# Side-chain variation in a minibinder against a bacterial DUF1330 domain-containing protein

The target was a bacterial DUF1330 domain-containing protein, with the sequence: MGRMTGSEVRMPGALFMSQETHRYEILIGMRVDDEDGYKRYRAGMTPILESMGGSFRYDMRVSELLKGEATDPFNRLFLMSFPDQATSERFFSDPGYQAVKRAHFVDSVRSYTEIARI

The starting design was a 68-residue minibinder: PSKEELEELLQFLEDNRNEYTDEVREETIRFFEELGLEELASIVASVEYNRDLVDILIKVVEHMVKQQ

Modelled complex:
Amino acid sequence: MGRMTGSEVRMPGALFMSQETHRYEILIGMRVDDEDGYKRYRAGMTPILESMGGSFRYDMRVSELLKGEATDPFNRLFLMSFPDQATSERFFSDPGYQAVKRAHFVDSVRSYTEIARI
Amino acid sequence: PSKEELEELLQFLEDNRNEYTDEVREETIRFFEELGLEELASIVASVEYNRDLVDILIKVVEHMVKQQ
């Protein structure tokens, strides 16, 4: 049973793909103003993200009211995970993704910041 | 921050990764501030101090150690 999973995936991590550096991850802080619109954005874009091997990790709500000075007052924090940087660039340029973004993201999210690239 | 300082922070985070008290949160904030990592300190001050946050902090600090 376990022989079918993970290990025979054609050297994607064999001779050239060591395990320690396969993912490209982006820590994002975001200011969401319309939660329902944002949920529609996630519902539309997540299948596209997943079709490219991407995923969300560590999706959290953030209290913005208790900070002293903040450079950008965000209320969501999450990590997006991609197989590599080229895939992340392809995802964000994808016409299907862009359509979902126009429909639901632009009016729901006031701002966002890429805090770190891991 | 120096590699040694980041390794110290990483060890602190790992040693306390299952303790989600205000005391550990405040010490974590102080650690990030001392190392000049102000945006990360602000995140720790703003986010519920739980397992998910700590897992993210460990990943970020591990990455910083590797970049040294």

The target site comprised strand residues, including Glu25, Leu27, Arg57, Leu77, Leu79 and Ile115 to Ile118, together with loop residues between Tyr58 and Phe74. All structures and effects on binding were computed, and none was tested in an assay. Each design was made from, and compared with, the best sequence at that point, termed the parent sequence. The starting binder could not be placed on the target with confidence.

## 1. Ser46Ile

For the Ser46Ile variant, the predicted affinity held roughly steady. Neither this helix 3 variant nor its parent had a reliable position on the target, and the mutation was not kept.

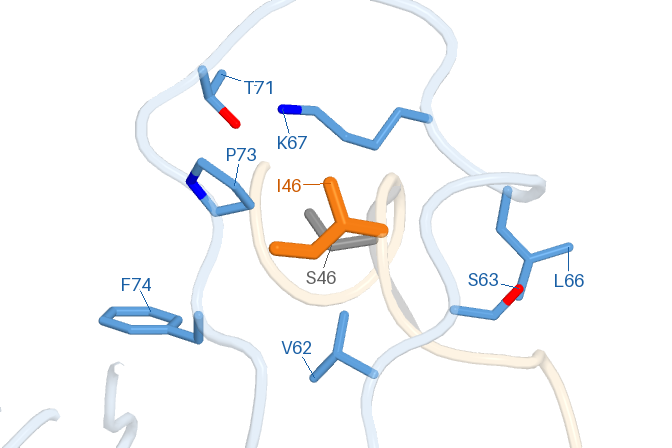
Ser46Ile (old side chain gray, new orange), with the old binder laid onto the new pose and target residues, including Val62, Ser63 and Phe74, in blue. These views use one predicted model apiece and draw its polar contacts as dashes; the text follows the consensus of the predictions, so the two can differ.

## 2. Glu48Arg and His63Phe

Introducing Glu48Arg and His63Phe was predicted to lower binding. The first reversed a loop charge and the second removed a polar group from helix 4, but without a dependable complex the decline could not be traced to either.

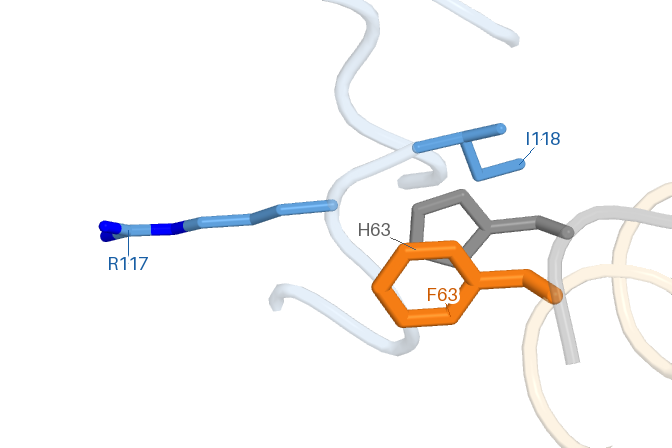
His63Phe beside target Arg117 and Ile118.

## 3. Val47Thr

The Val47Thr variant was expected to bind about as strongly as the parent sequence. It added a hydroxyl to a binder loop with little change in size, left the placement uncertain, and was set aside.

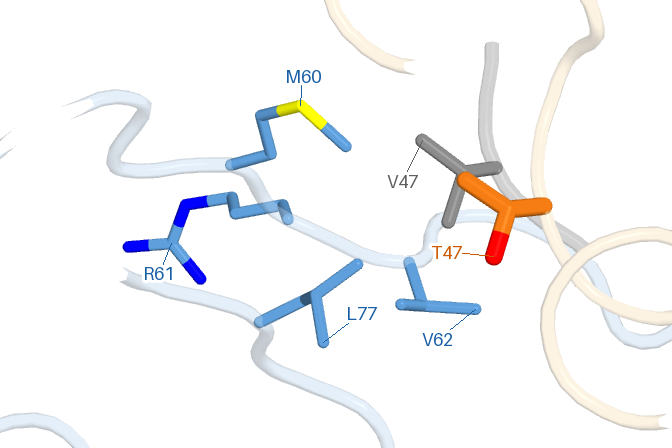
Val47Thr with target Met60, Arg61, Val62 and Leu77.

## 4. Ile56Arg

For the Ile56Arg variant, the computed affinity declined. A long, charged side chain replaced a hydrophobic one in helix 4. This suggested a preference for nonpolar chemistry, although no trustworthy contacts were available to confirm it.

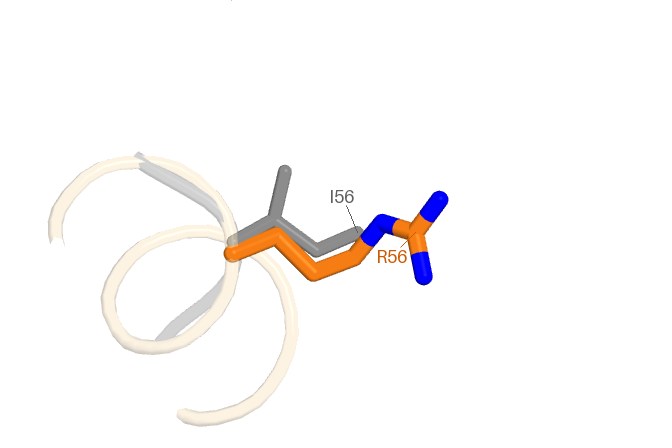
Ile56Arg, with the old binder laid onto the new pose and no target residue near enough to draw.

## 5. Leu40Tyr and Ile56Leu

Introducing Leu40Tyr and Ile56Leu greatly raised predicted binding, and this design became the parent sequence. The binder now adopted a defined position, with Tyr40 in helix 3 against target Ile115, and Leu56 in helix 4 against target Leu27, Tyr58 and Met60. Both side chains plausibly suited this largely hydrophobic surface, but the comparison did not separate their contributions.

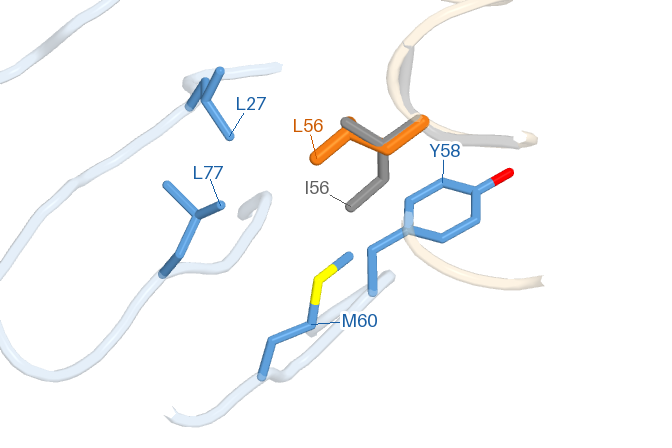
Ile56Leu among target Leu27, Tyr58, Met60 and Leu77, with the old binder laid onto the new pose.

## 6. Leu56Ala

The Leu56Ala variant was predicted to bind far less strongly than the parent sequence. The complex became uncertain again, probably because a methyl group could not fill the space that leucine had occupied against target Leu27, Tyr58 and Met60.

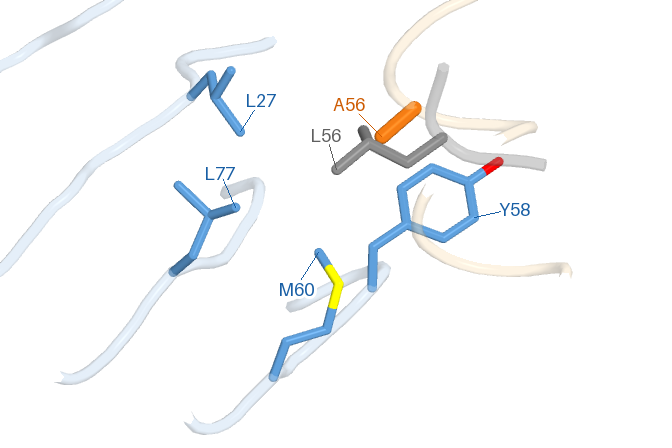
Leu56Ala with target Leu27, Tyr58, Met60 and Leu77.

## 7. Tyr40Asp

For the Tyr40Asp variant, the modelled affinity fell sharply. Tyrosine had rested on target Ile115, whereas the aspartate variant could not be placed reliably. A short carboxylate, costly to remove from water, was presumably a poor partner for this hydrophobic residue.

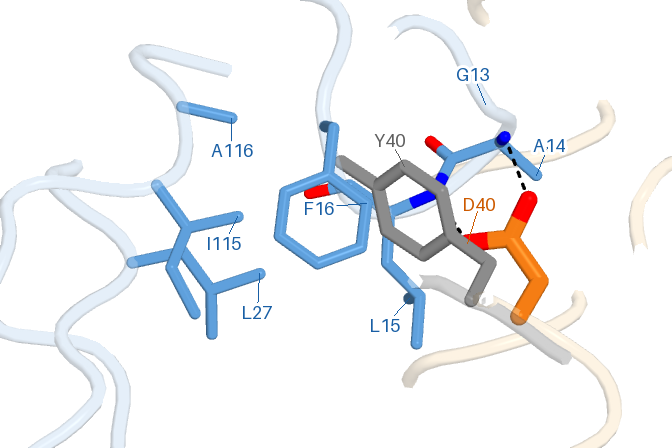
Tyr40Asp with target residues including Phe16, Leu27, Ile115 and Ala116.

## 8. Asp55Tyr and Lys66Asp

Introducing Asp55Tyr and Lys66Asp into helix 4 lowered predicted binding. Binder residue 55 lay against target Tyr58 before and after, and binder residue 66 made no consistent contact in either form. The contacts therefore did not explain the decline.

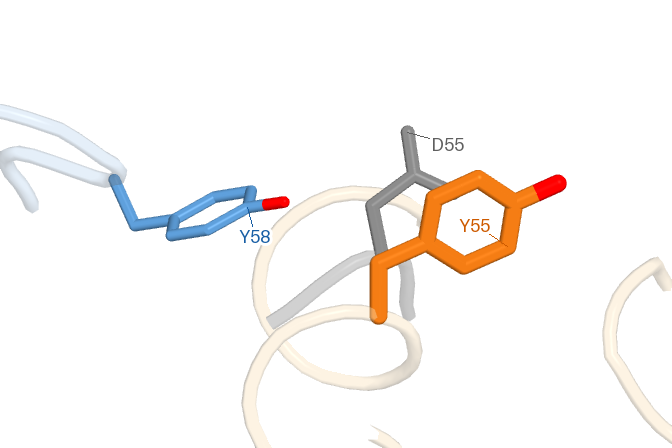
Asp55Tyr beside target Tyr58.

## 9. His63Lys and Gln67Glu

The variant carrying His63Lys and Gln67Glu was expected to bind less strongly than the parent sequence. In helix 4, Lys63 preserved histidine's contact with target Ile118 but lacked its hydrogen bond to the backbone of target Arg117. Binder Gln67 had only grazed target Met1, and glutamate found no stable partner. The lost hydrogen bond may have outweighed new packing between binder Val60 and target Ile118, although neither mutation was tested alone.

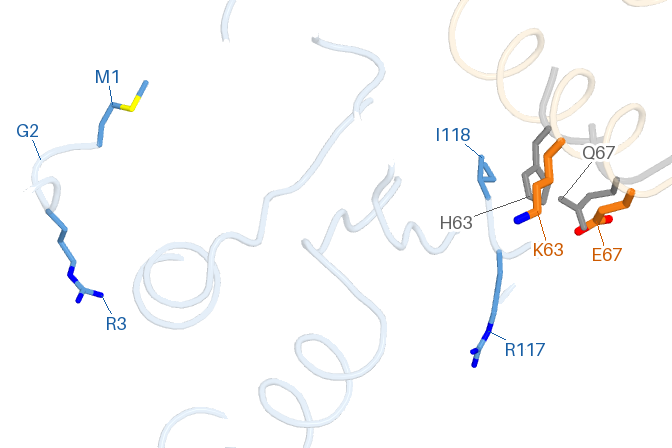
His63Lys and Gln67Glu with target Met1, Gly2, Arg3, Arg117 and Ile118.

## 10. Glu39Leu

For the Glu39Leu variant, the predicted affinity improved, and the mutation joined Tyr40 and Leu56 in the parent sequence. This helix 3 position contacted target Ile115 in both designs. The gain probably came from giving the same hydrophobic partner a nonpolar neighbour in place of a charged one.

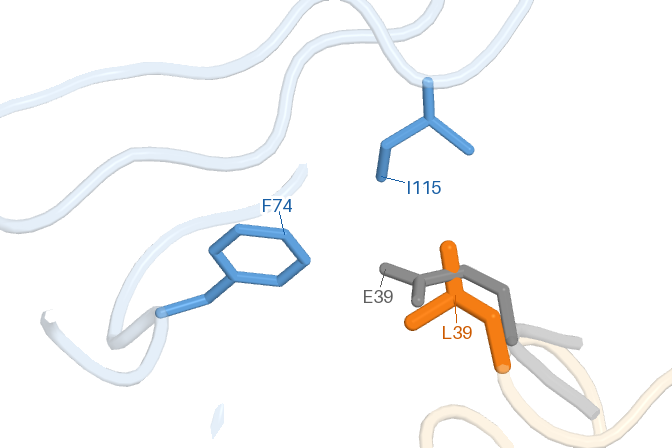
Glu39Leu near target Phe74 and Ile115.

## 11. Lys59Phe and His63Ile

Introducing Lys59Phe and His63Ile severely lowered computed binding. Lys59, in helix 4, had formed a salt bridge with target Glu25, despite the nearby positive charge of target Arg57. Phenylalanine retained packing with target Leu79 and Ile118 and touched Glu25, but could not pair with its charge.

Binder Ile63 still met target Ile118 but lacked the hydrogen bond to target Arg117, and binder Asp52 lost contact with target Tyr58. The removal of polar interactions was a likely cause, with each mutation's share unresolved.

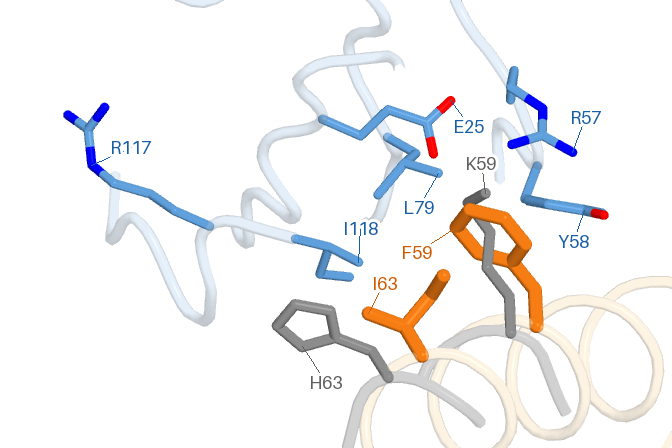
Lys59Phe and His63Ile with target Glu25, Arg57, Tyr58, Leu79, Arg117 and Ile118.

## 12. Val60Trp

The Val60Trp variant was predicted to bind much less strongly than the parent sequence. Valine in helix 4 had only brushed target Leu27 and Ile118, while tryptophan lay against target Leu27, Ile115 and Ala116. The added contact did not itself explain the loss, but the indole may have been too bulky for the helix to sit well on the strands.

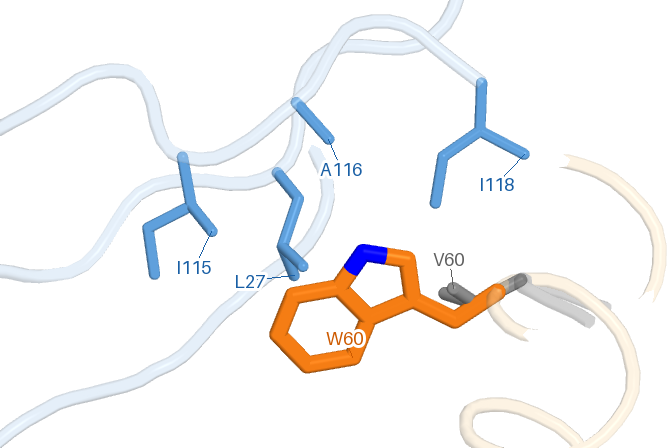
Val60Trp with target Leu27, Ile115, Ala116 and Ile118.

## 13. His63Leu

For the His63Leu variant, the modelled affinity declined steeply. Leucine maintained contact with target Ile118 but could not hydrogen-bond to the backbone of target Arg117, and binder Lys59 lost its packing with target Leu79. This single mutation isolated the value of histidine, and supported the inference from designs 9 and 11 that its hydrogen bond mattered.

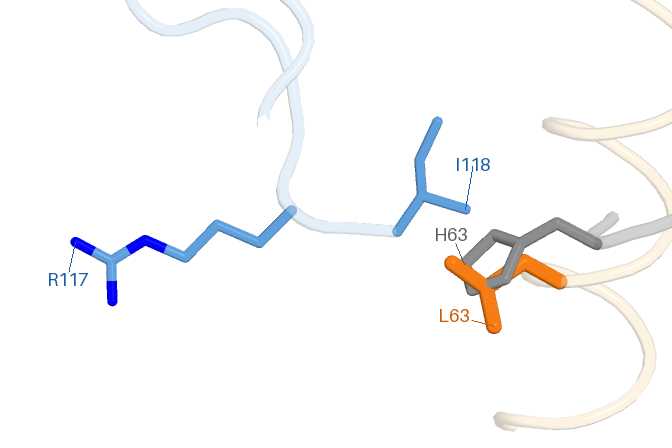
His63Leu beside target Arg117 and Ile118.

## 14. Leu56Ile

Introducing Leu56Ile, which restored the starting residue, lowered predicted binding. Both isomers contacted target Leu27, Tyr58 and Met60, but packing was lost between binder Ile43 and target Leu77, and between binder Lys59 and target Ile118. Isoleucine branches closer to the backbone and may have shifted the fit of both helices. Shape thus appeared to matter here as well as hydrophobicity.

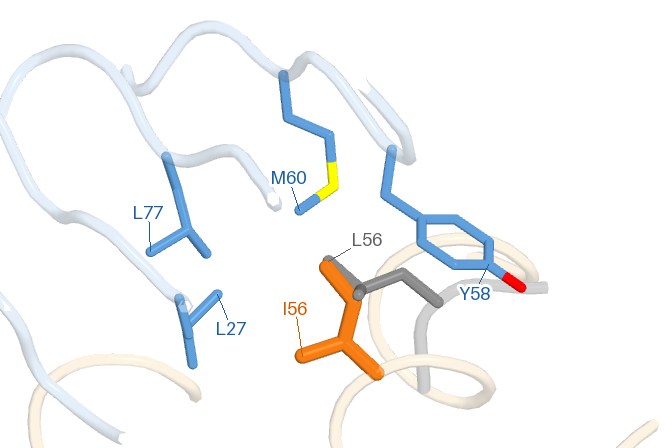
Leu56Ile among target Leu27, Tyr58, Met60 and Leu77.

## 15. Ser46Trp

The Ser46Trp variant was expected to bind less strongly than the parent sequence. The main-chain hydrogen bond between this helix 3 position and target Ser63 persisted, and the indole reached target Glu64 and Leu66. Binder Ile43 gained contact with target Phe74, while binder Val47 lost contact with target Val62. Accommodating the ring may have cost more than its packing returned.

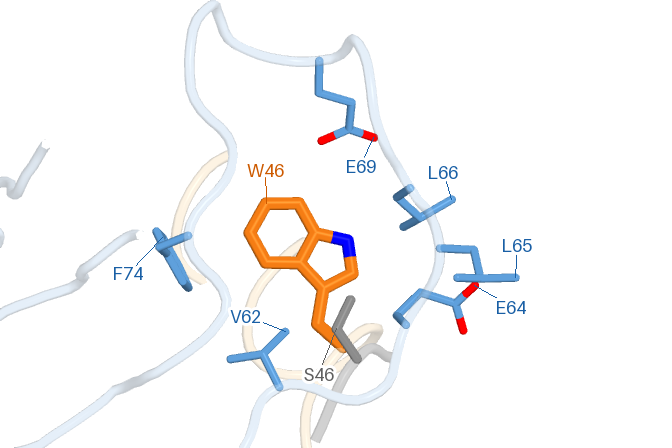
Ser46Trp with target residues including Val62, Glu64, Leu66 and Phe74.

## 16. Ser46Tyr

For the Ser46Tyr variant, the computed affinity declined. Tyrosine kept the main-chain bond to target Ser63, added further backbone hydrogen bonding to that residue, and lay against target Glu64 and Leu66. These contacts gave no clear reason for the decline, although tryptophan had met the same patch with a similar result.

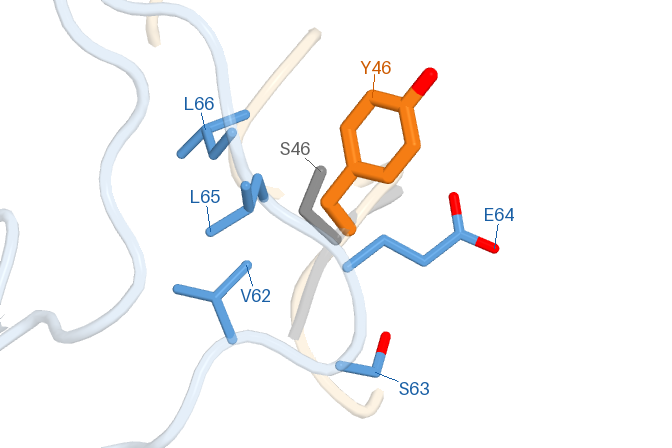
Ser46Tyr beside the target segment from Val62 to Leu66.

## 17. Ser46Arg

Introducing Ser46Arg raised predicted binding, and the mutation was kept. Arginine made the same backbone bonds to target Ser63 as tyrosine had, but extended along target Val62, Ser63, Leu65 and Ala70. It also formed a salt bridge with target Asp72 and a hydrogen bond to the backbone of target Phe74.

Elsewhere, binder Leu39 gained contact with target Asp72, and binder Leu56 lost contact with target Met60. The advantage probably lay in a flexible chain with a charged tip, which could engage loop partners that serine and the aromatic residues had not.

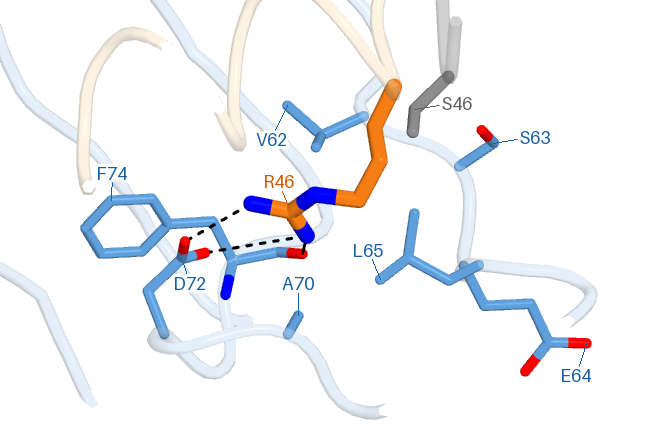
Ser46Arg with target residues including Val62, Ser63, Leu65, Ala70, Asp72 and Phe74.

## The resulting design and the preferences of the target

Design 17 was the best overall. It carried Glu39Leu, Leu40Tyr, Ser46Arg and Ile56Leu, had a confidently modelled interface, and was predicted to bind far more strongly than the starting design.

Its sequence was: PSKEELEELLQFLEDNRNEYTDEVREETIRFFEELGLELYASIVARVEYNRDLVDLLIKVVEHMVKQQ

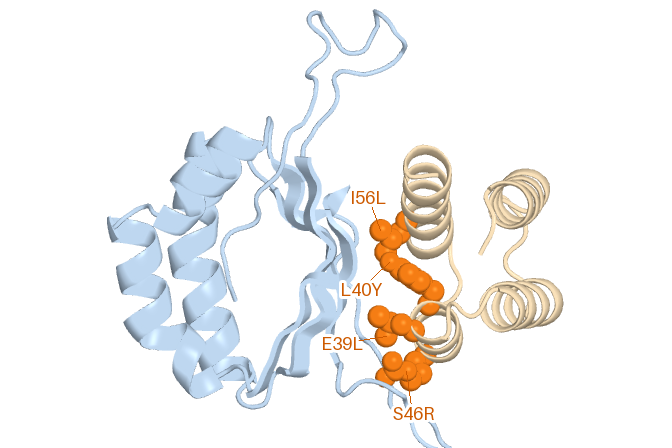
The final complex, with the target in pale blue, the binder in pale orange and side chains that differ from the start as orange spheres.

In binder helix 4, the predictions favored leucine at position 56, finally seated against target Leu27, Tyr58 and Leu79. They also favored side chains that combined packing with a polar interaction: Lys59 paired with target Glu25, and His63 bonded to the backbone of target Arg117. The modest size of binder Val60 was preferred to tryptophan.

In helix 3, they favored nonpolar Leu39 and aromatic Tyr40 over target Ile115, and the long, positive Arg46 reaching target Asp72. Further support in the model came from binder Ser42, hydrogen-bonded to that aspartate, and from binder Ile43, Val47, Asp52, Leu53 and Asp55, which together covered target Tyr58, Met60, Val62 and Leu77.

The predictions disfavored acidic residues at binder positions 39 and 40, large aromatic residues at 46 and 60, small, charged or β-branched replacements at 56, and mutations that gave up the polar contacts of helix 4. Additional contact alone was not enough, and the preferred side chains appeared to be those that matched both the available space and the polarity of their target neighbours.